# Mutating an antibody Fv against a HicB-like antitoxin

The target is a bacterial protein containing a HicB-like antitoxin domain.

Target sequence: MKRKKKIKKNIFNYTVIFEPAKEGGFIIHVPALPGCHTQGETLDEAYQMAQDAIYGYIKTLQQMRKEVPIEVGDSIVARIPVKI

Starting Fv, with heavy (H:) and light (L:) chains each numbered sequentially: VH: QVQLVQSGAEVKKPGASVKVSCKASGYTFTYSIISWVRQAPGQGIEWMGWINLGNGKTNYAQKVQGRVTMTTDRSTSTAYMDLRSLRSDDTAVYYCARPFFWLIMGRPYQIYLAVWGQGTTVTVSS VL: DVVMTQSPLSLPVTLGQPASISCRSSQSVVDPFGFQALNWFQQRPGQSPRRLIYKASNRASGVPDRFSGSGSGTDFTLKISRVEAEDVGFYYCMQGLGGSNTFGGGTKVEIK

Structure prediction before any mutation:
Amino acid sequence: MKRKKKIKKNIFNYTVIFEPAKEGGFIIHVPALPGCHTQGETLDEAYQMAQDAIYGYIKTLQQMRKEVPIEVGDSIVARIPVKI
Amino acid sequence: QVQLVQSGAEVKKPGASVKVSCKASGYTFTYSIISWVRQAPGQGIEWMGWINLGNGKTNYAQKVQGRVTMTTDRSTSTAYMDLRSLRSDDTAVYYCARPFFWLIMGRPYQIYLAVWGQGTTVTVSS
Amino acid sequence: DVVMTQSPLSLPVTLGQPASISCRSSQSVVDPFGFQALNWFQQRPGQSPRRLIYKASNRASGVPDRFSGSGSGTDFTLKISRVEAEDVGFYYCMQGLGGSNTFGGGTKVEIK
Repeated sequence: MKRKKKIKKNIFNYTVIFEPAKEGGFIIHVPALPGCHTQGETLDEAYQMAQDAIYGYIKTLQQMRKEVPIEVGDSIVARIPVKI
Repeated sequence: QVQLVQSGAEVKKPGASVKVSCKASGYTFTYSIISWVRQAPGQGIEWMGWINLGNGKTNYAQKVQGRVTMTTDRSTSTAYMDLRSLRSDDTAVYYCARPFFWLIMGRPYQIYLAVWGQGTTVTVSS
Repeated sequence: DVVMTQSPLSLPVTLGQPASISCRSSQSVVDPFGFQALNWFQQRPGQSPRRLIYKASNRASGVPDRFSGSGSGTDFTLKISRVEAEDVGFYYCMQGLGGSNTFGGGTKVEIK
């Protein structure tokens, strides 16, 4: 008897904004996942922390049986100057 | 670099209160937590609690529940830990620390203490 | 309450030799996502503690690669592959599940 465990490898891509902190390092924002934040002292650390945070967020949604937001298509991030 | 600068040493009598300050320079308060721990002389580190700087929510260790209040002042980037009804076994070095964590739907996961303040010695004696 | 037990309490080591510190928790410190919520800290004499390892095996930024962490569930190990003079001090494990935190009793590392 052999149980075939088919692990479905889905690669979900999420836009991540790395906000430089005044003290150095980065604060992480994930626009598609409200309330998903983390930080890192270097870009490499922040990237790894972001992957973990997104993974945990998605798993929490799945455990709650809620729809997982998925970014489809190409989003554009821009900085818009505004005179005030 | 992040620096956490704490208030100076305090000597208190049993039954008094102490309020330790922790000033964070360059800290972005909206998405962060300040944790408080203490270390009694010759002993290990004991966690006291944390405060979420974005929403003001707190979580206190059971041992100090009811005697501790943690607050923030965003205008000065300062966190406070107020410990009341002091006893001689509250004698310790008190540290604030900035953890790294995953904030998932507003809830923190996997807190580790990345940056530590210099410590504040509190001595409680008759 | 999760009780964290470290061994040994005192670890005299020879410069350049490996060192190993054990940490055991009274219950699993695996979070719902499968991550090991186990962290290691170093406290040099007269200094504040500093981070070493998070998620059981991830070195924090600026930590030399002679430090490594391993283990899962309830049993964890911190290793120093070649002890240097600046490695003297206390080492603590901590469970970090977010609801509360507890530290091990500490291990004093000193040079023979």

All structures and binding outcomes here are computed, not measured.

## The heavy-chain loops and CDR-L2

Round 1 mutates H:phenylalanine 100 to isoleucine and H:isoleucine 104 to tyrosine, both in CDR-H3. In silico, the pair should lower affinity for the target. Neither the start nor the variant docks reliably, so contacts cannot explain the loss. The start remains the incumbent, the best design so far.

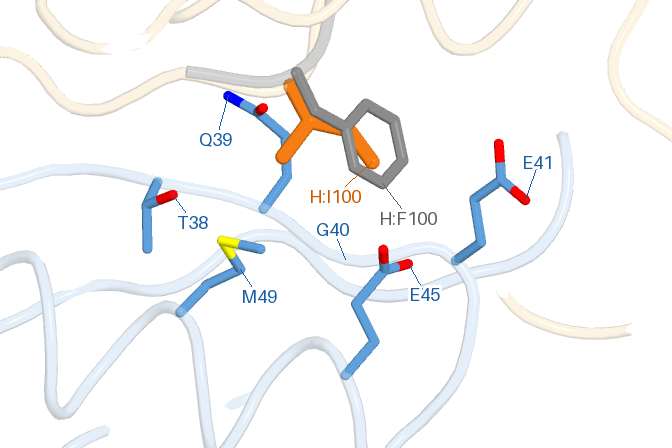
H:Phe100 to isoleucine, with the old side chain in gray, the new one in orange, and target residues including Gln39, Glu41 and Glu45 in blue. Here and below, any dashes link polar atoms that lie close in one sampled model; some don't hold up in repeat predictions, and the text doesn't count them.

Round 2 mutates H:tyrosine 31 to tryptophan in CDR-H1. Modelled in complex with the target, the variant is seemingly no different as a binder. The larger ring leaves the binding mode unresolved and is not kept.

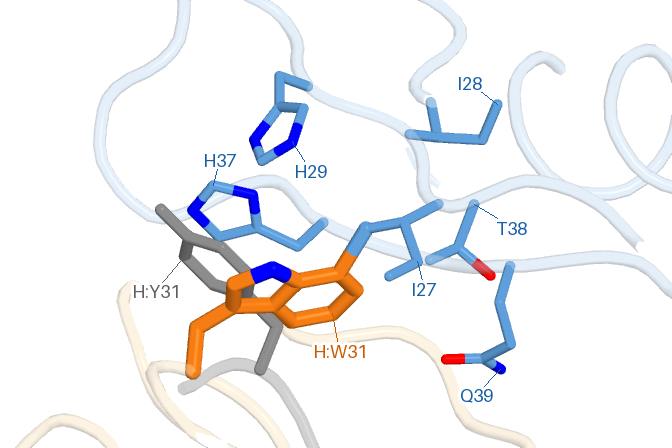
H:Tyr31 to tryptophan, with target Ile27, His29, His37 and Gln39.

Round 3 mutates L:lysine 55 to histidine in CDR-L2. One would expect this variant to bind more weakly than the incumbent. A flexible, positive side chain becomes a shorter, mostly neutral ring, but no trustworthy complex shows why that matters. The lysine stays.

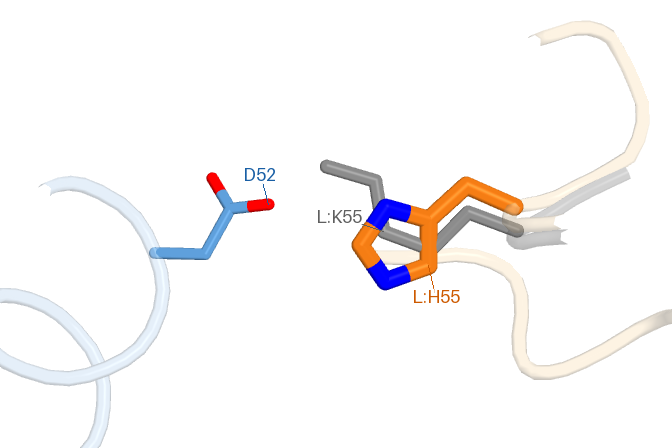
L:Lys55 to histidine, with target Asp52.

Round 4 changes H:threonine 28 to serine in CDR-H1. Predicted effect on the binder's hold: neither tighter nor looser. Serine keeps the hydroxyl and sheds a methyl group, and the Fv's placement remains uncertain. The incumbent stands.

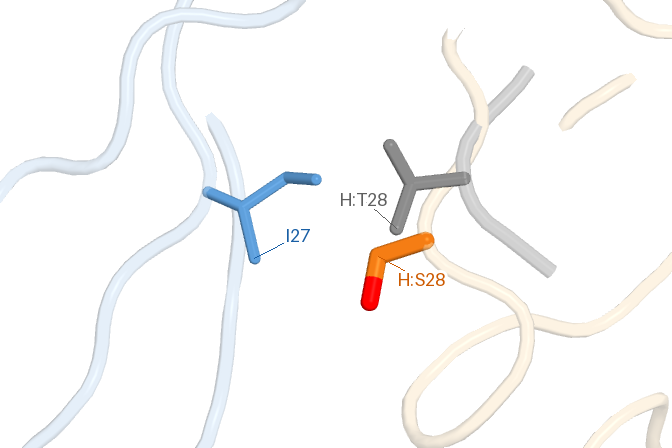
H:Thr28 to serine, with target Ile27.

Round 5 mutates H:methionine 105 to tyrosine and H:glycine 106 to leucine. In silico, these mutations should reduce affinity. They add bulk to CDR-H3 and remove a flexible glycine, but with neither design convincingly docked, the cause is unknown. Both are dropped.

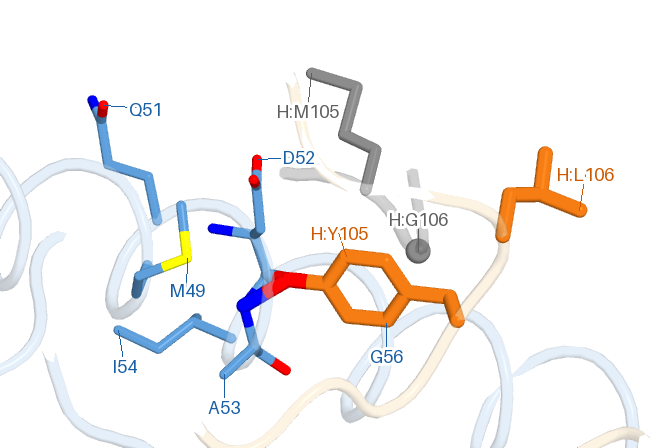
H:Met105 to tyrosine and H:Gly106 to leucine, with the old binder laid onto the new pose beside target Met49, Asp52, Ala53 and Gly56.

## The middle of CDR-H3 and its surroundings

Round 6 mutates H:phenylalanine 101 to tyrosine, H:tryptophan 102 to phenylalanine, H:leucine 103 to serine and H:methionine 105 to phenylalanine. Modelled with the target, this variant appears to be a far stronger binder.

Where the old loop had no dependable placement, the new one lies along the target's main chain. H:Tyr101, H:Ser103 and H:Phe105 form backbone-to-backbone hydrogen bonds with target Gln39, His37 and Gly35, respectively, much as neighbouring strands do. The backbone of H:Tyr101 also bonds to target Thr38.

H:Phe102 nestles against target Thr38, Met49, Asp52 and Ala53, while H:Phe105 rests on target Gly35, Tyr57, Thr60 and Leu61. The backbone pairing probably aligns the loop while the rings bury nonpolar surface. No single mutation can take the credit, and all four pass into the new incumbent.

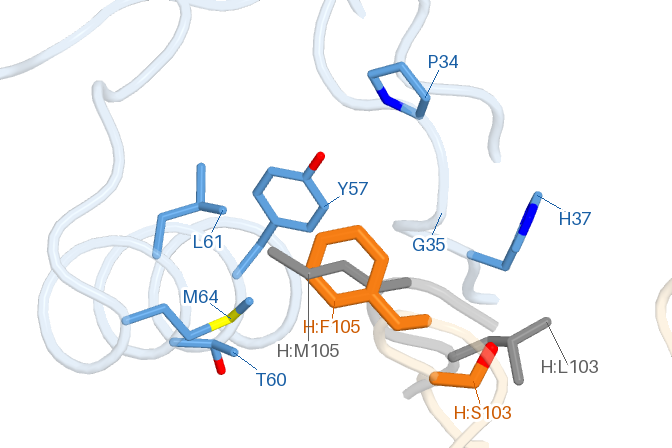
H:Met105 to phenylalanine and H:Leu103 to serine, with target Gly35, His37, Tyr57, Thr60 and Leu61.

Round 7 mutates H:tyrosine 101 to phenylalanine and L:lysine 55 to glutamine. One would expect much weaker binding than the incumbent's. Beforehand, H:Tyr101 bonds to target Thr38 and Gln39 through its backbone, and L:Lys55 forms a salt bridge with target Asp52. Afterwards, no reliable complex emerges. Phenylalanine could make the same backbone bonds, whereas glutamine cannot supply the charge, so the lysine is the likelier, though unproven, cause. Neither mutation is kept.

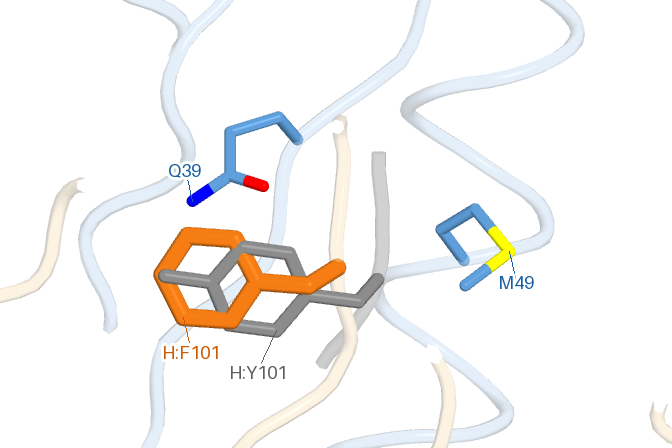
H:Tyr101 to phenylalanine, with target Gln39 and Met49.

Round 8 changes H:glycine 26 to alanine and H:tyrosine 31 to threonine in CDR-H1, plus H:arginine 98 to leucine and H:phenylalanine 102 to leucine in CDR-H3. Predicted effect on the hold: far looser, with no settled binding mode.

In the incumbent, H:Gly26 only grazes target Glu23, as H:Tyr31 does target Ile27, His37 and Gln39. More seems at stake at H:Arg98, which forms a salt bridge with target Glu23 and a hydrogen bond to the backbone of target Gly24. Leucine can do neither, and at H:102 it may cover target Met49 and Ala53 less fully than a ring. These effects cannot be separated, and the set is discarded.

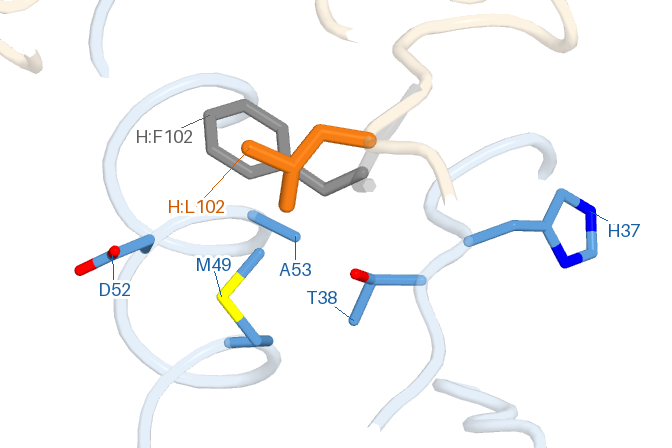
H:Phe102 to leucine, with target Thr38, Met49, Asp52 and Ala53.

Round 9 mutates H:phenylalanine 100 to aspartate and H:phenylalanine 102 to tyrosine. In silico, this should lower affinity sharply. H:Phe100 lies against target Gln39, Gly40 and Glu41, so aspartate would put a negative charge beside an acid. Tyrosine would push a hydroxyl into the patch around target Met49 and Ala53. Either could hurt, but the variant docks too uncertainly to tell. The incumbent stays.

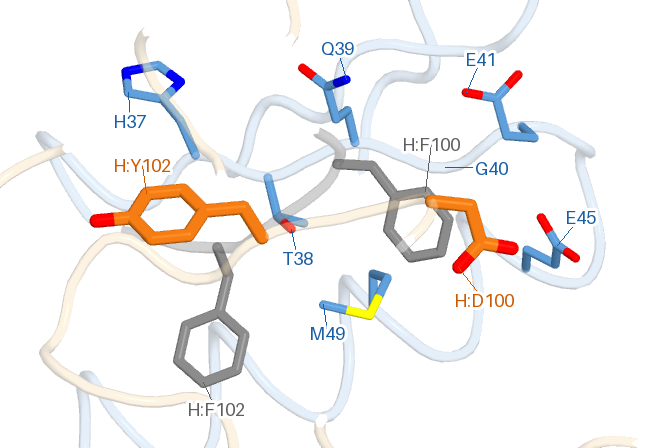
H:Phe102 to tyrosine and H:Phe100 to aspartate, with target Thr38, Gln39, Glu41, Glu45 and Met49.

Round 10 mutates H:tyrosine 27 to arginine in CDR-H1, along with H:proline 99 to asparagine, H:phenylalanine 102 to tryptophan and H:phenylalanine 105 to tyrosine. The modelled variant is seemingly a much weaker binder and has no clear position on the target.

In the incumbent, H:Tyr27 brushes target Glu23, and the backbone of H:Pro99 bonds to target Gln39. Losing proline may loosen the loop, and larger rings may not fit where the two phenylalanines meet the target's helical surface. The blame cannot be assigned, and nothing carries forward.

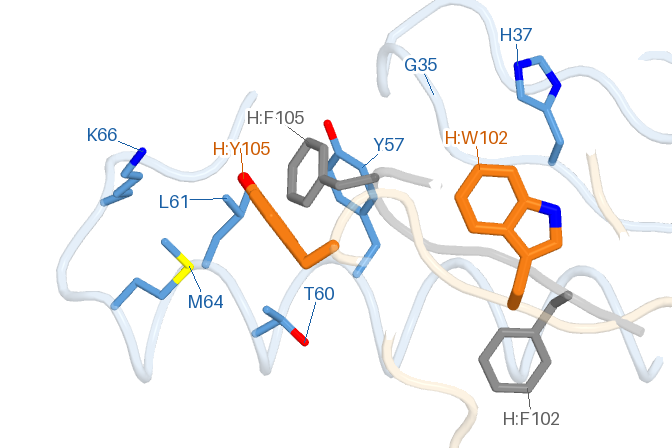
H:Phe105 to tyrosine and H:Phe102 to tryptophan, with target Gly35, His37, Tyr57, Thr60 and Leu61.

## The flanks of CDR-H3

Round 11 mutates H:isoleucine 111 to leucine. One would expect this variant to bind more tightly than the incumbent. Neither side chain touches the target consistently, so the benefit looks indirect. Elsewhere, H:Tyr112 gains a hydrogen bond to target Glu45, and target Gln39 gains one from the backbone of H:Tyr101 while losing that from H:Pro99. Moving the side chain's branch point may let the loop settle differently. H:Leu111 joins the incumbent.

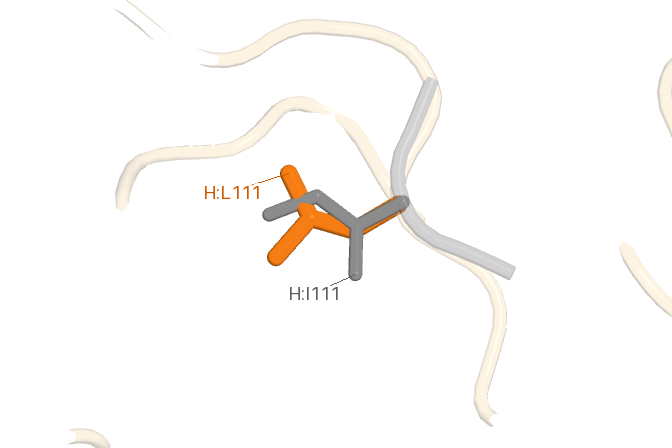
H:Ile111 to leucine, with no target residue near enough to be drawn.

Round 12 changes H:tyrosine 112 to phenylalanine and L:lysine 55 to phenylalanine. Computed effect on the hold: much looser, and the docking becomes unreliable. The mutations remove both the hydroxyl that bonds to target Glu45 and the charge that pairs with target Asp52. Nonpolar rings are plausibly poor partners for these acids, though the two losses need not matter equally. Both mutations are dropped.

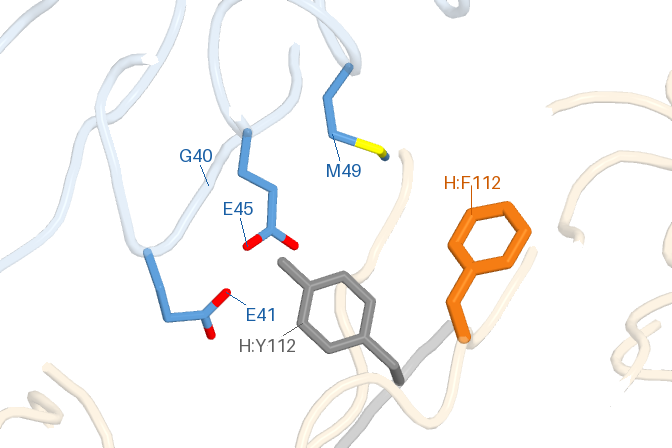
H:Tyr112 to phenylalanine, with target Gly40, Glu41, Glu45 and Met49.

Round 13 mutates H:phenylalanine 100 to asparagine and H:tyrosine 112 to serine. In silico, the pair should raise affinity. H:Asn100 preserves the ring's contact with target Gln39, Gly40 and Glu41 and adds hydrogen bonds to target Glu41 and Glu45. Its neutral amide can donate to carboxylates, which the isoleucine and aspartate tried earlier cannot. Next door, H:Tyr101 trades a backbone bond to target Gln39 for packing against it.

H:Ser112 makes no lasting target contact, so the tyrosine's bond to target Glu45 appears dispensable, at least with asparagine present. That hints that losing L:Lys55 mattered in round 12. Both mutations enter the incumbent.

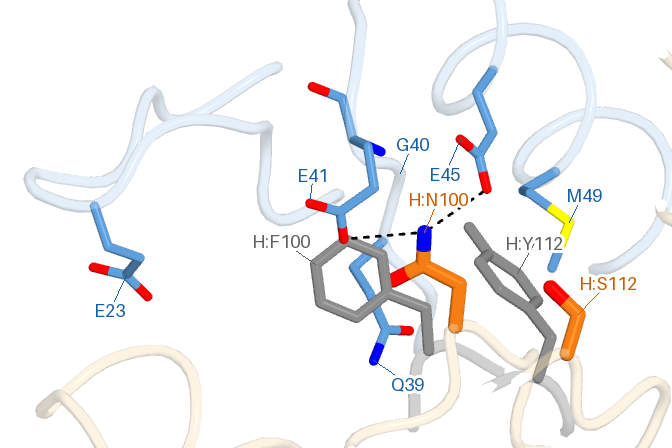
H:Phe100 to asparagine and H:Tyr112 to serine, with target Gln39, Gly40, Glu41 and Glu45.

## CDR-H1, CDR-H2 and CDR-L2

Round 14 mutates H:threonine 28 to alanine in CDR-H1 and H:leucine 53 to proline in CDR-H2. Modelled in complex, the variant seems a weaker binder. H:28 shifts its faint contact from target Glu23 to Ile27, H:53 has no persistent contact in either form, and H:Tyr31 gains packing against target His29. These contacts do not explain the loss, although proline might distort its loop. The incumbent is unchanged.

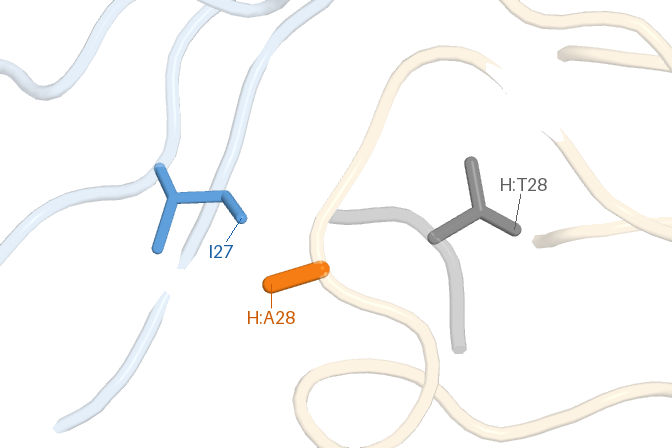
H:Thr28 to alanine, with the old binder laid onto the new pose near target Ile27.

Round 15 pairs H:threonine 28 to alanine with L:asparagine 58 to threonine in CDR-L2. One would expect binding about as tight as the incumbent's. H:Ala28 again skims target Ile27 instead of Glu23. L:Asn58's hydrogen bond to target Gln48 fades to a glancing contact, perhaps offset as the backbone of H:Tyr101 regains a bond to target Gln39. Alanine's apparent harmlessness here casts suspicion on the proline in round 14. Neither mutation is adopted.

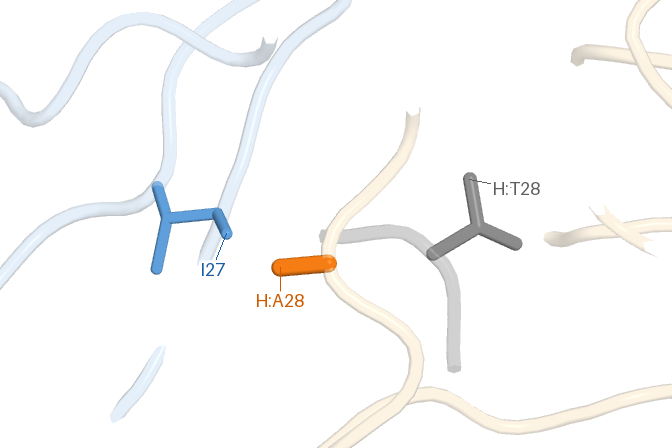
H:Thr28 to alanine beside target Ile27, with the old binder superimposed on the new pose.

## The interface as a whole

The best design is the round 13 incumbent, which combines the mutations of rounds 6, 11 and 13. It is predicted to bind far better than the start, through a confidently modelled interface.

Final sequence: VH: QVQLVQSGAEVKKPGASVKVSCKASGYTFTYSIISWVRQAPGQGIEWMGWINLGNGKTNYAQKVQGRVTMTTDRSTSTAYMDLRSLRSDDTAVYYCARPNYFSIFGRPYQLSLAVWGQGTTVTVSS VL: DVVMTQSPLSLPVTLGQPASISCRSSQSVVDPFGFQALNWFQQRPGQSPRRLIYKASNRASGVPDRFSGSGSGTDFTLKISRVEAEDVGFYYCMQGLGGSNTFGGGTKVEIK

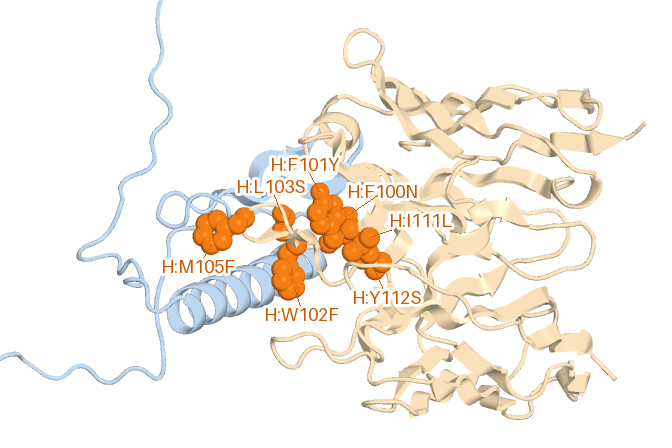
The whole final complex, with the target in pale blue, the binder in pale orange and side chains that differ from the start as orange spheres.

The predictions favor a CDR-H3 whose backbone, at H:Tyr101, H:Ser103 and H:Phe105, hydrogen-bonds along the target loop from Gly35 to Thr38. Nonpolar side chains cover the adjoining helical surface: H:Phe102 on target Met49 and Ala53, and H:Ile104 and H:Phe105 around target Tyr57 and Thr60. Leucine at H:111 seems to support this arrangement indirectly.

For the target's acids, the models favor hydrogen-bond donors and positive charges. H:Asn100, introduced together with a small serine at H:112, bonds to target Glu41 and Glu45. In the final complex, H:Arg98 pairs with target Glu41, L:Arg51 with target Glu45, and L:Lys55 with target Asp52. L:Phe33 and L:Phe35 add packing around target Tyr55, though no round tests them.

The predictions argue against removing the charge at L:55 or H:98, placing an acid at H:100, replacing the phenylalanines at H:102 and H:105, or putting proline at H:53. Most of these cautions come from combined mutations, so they apply more firmly to those combinations than to any one residue.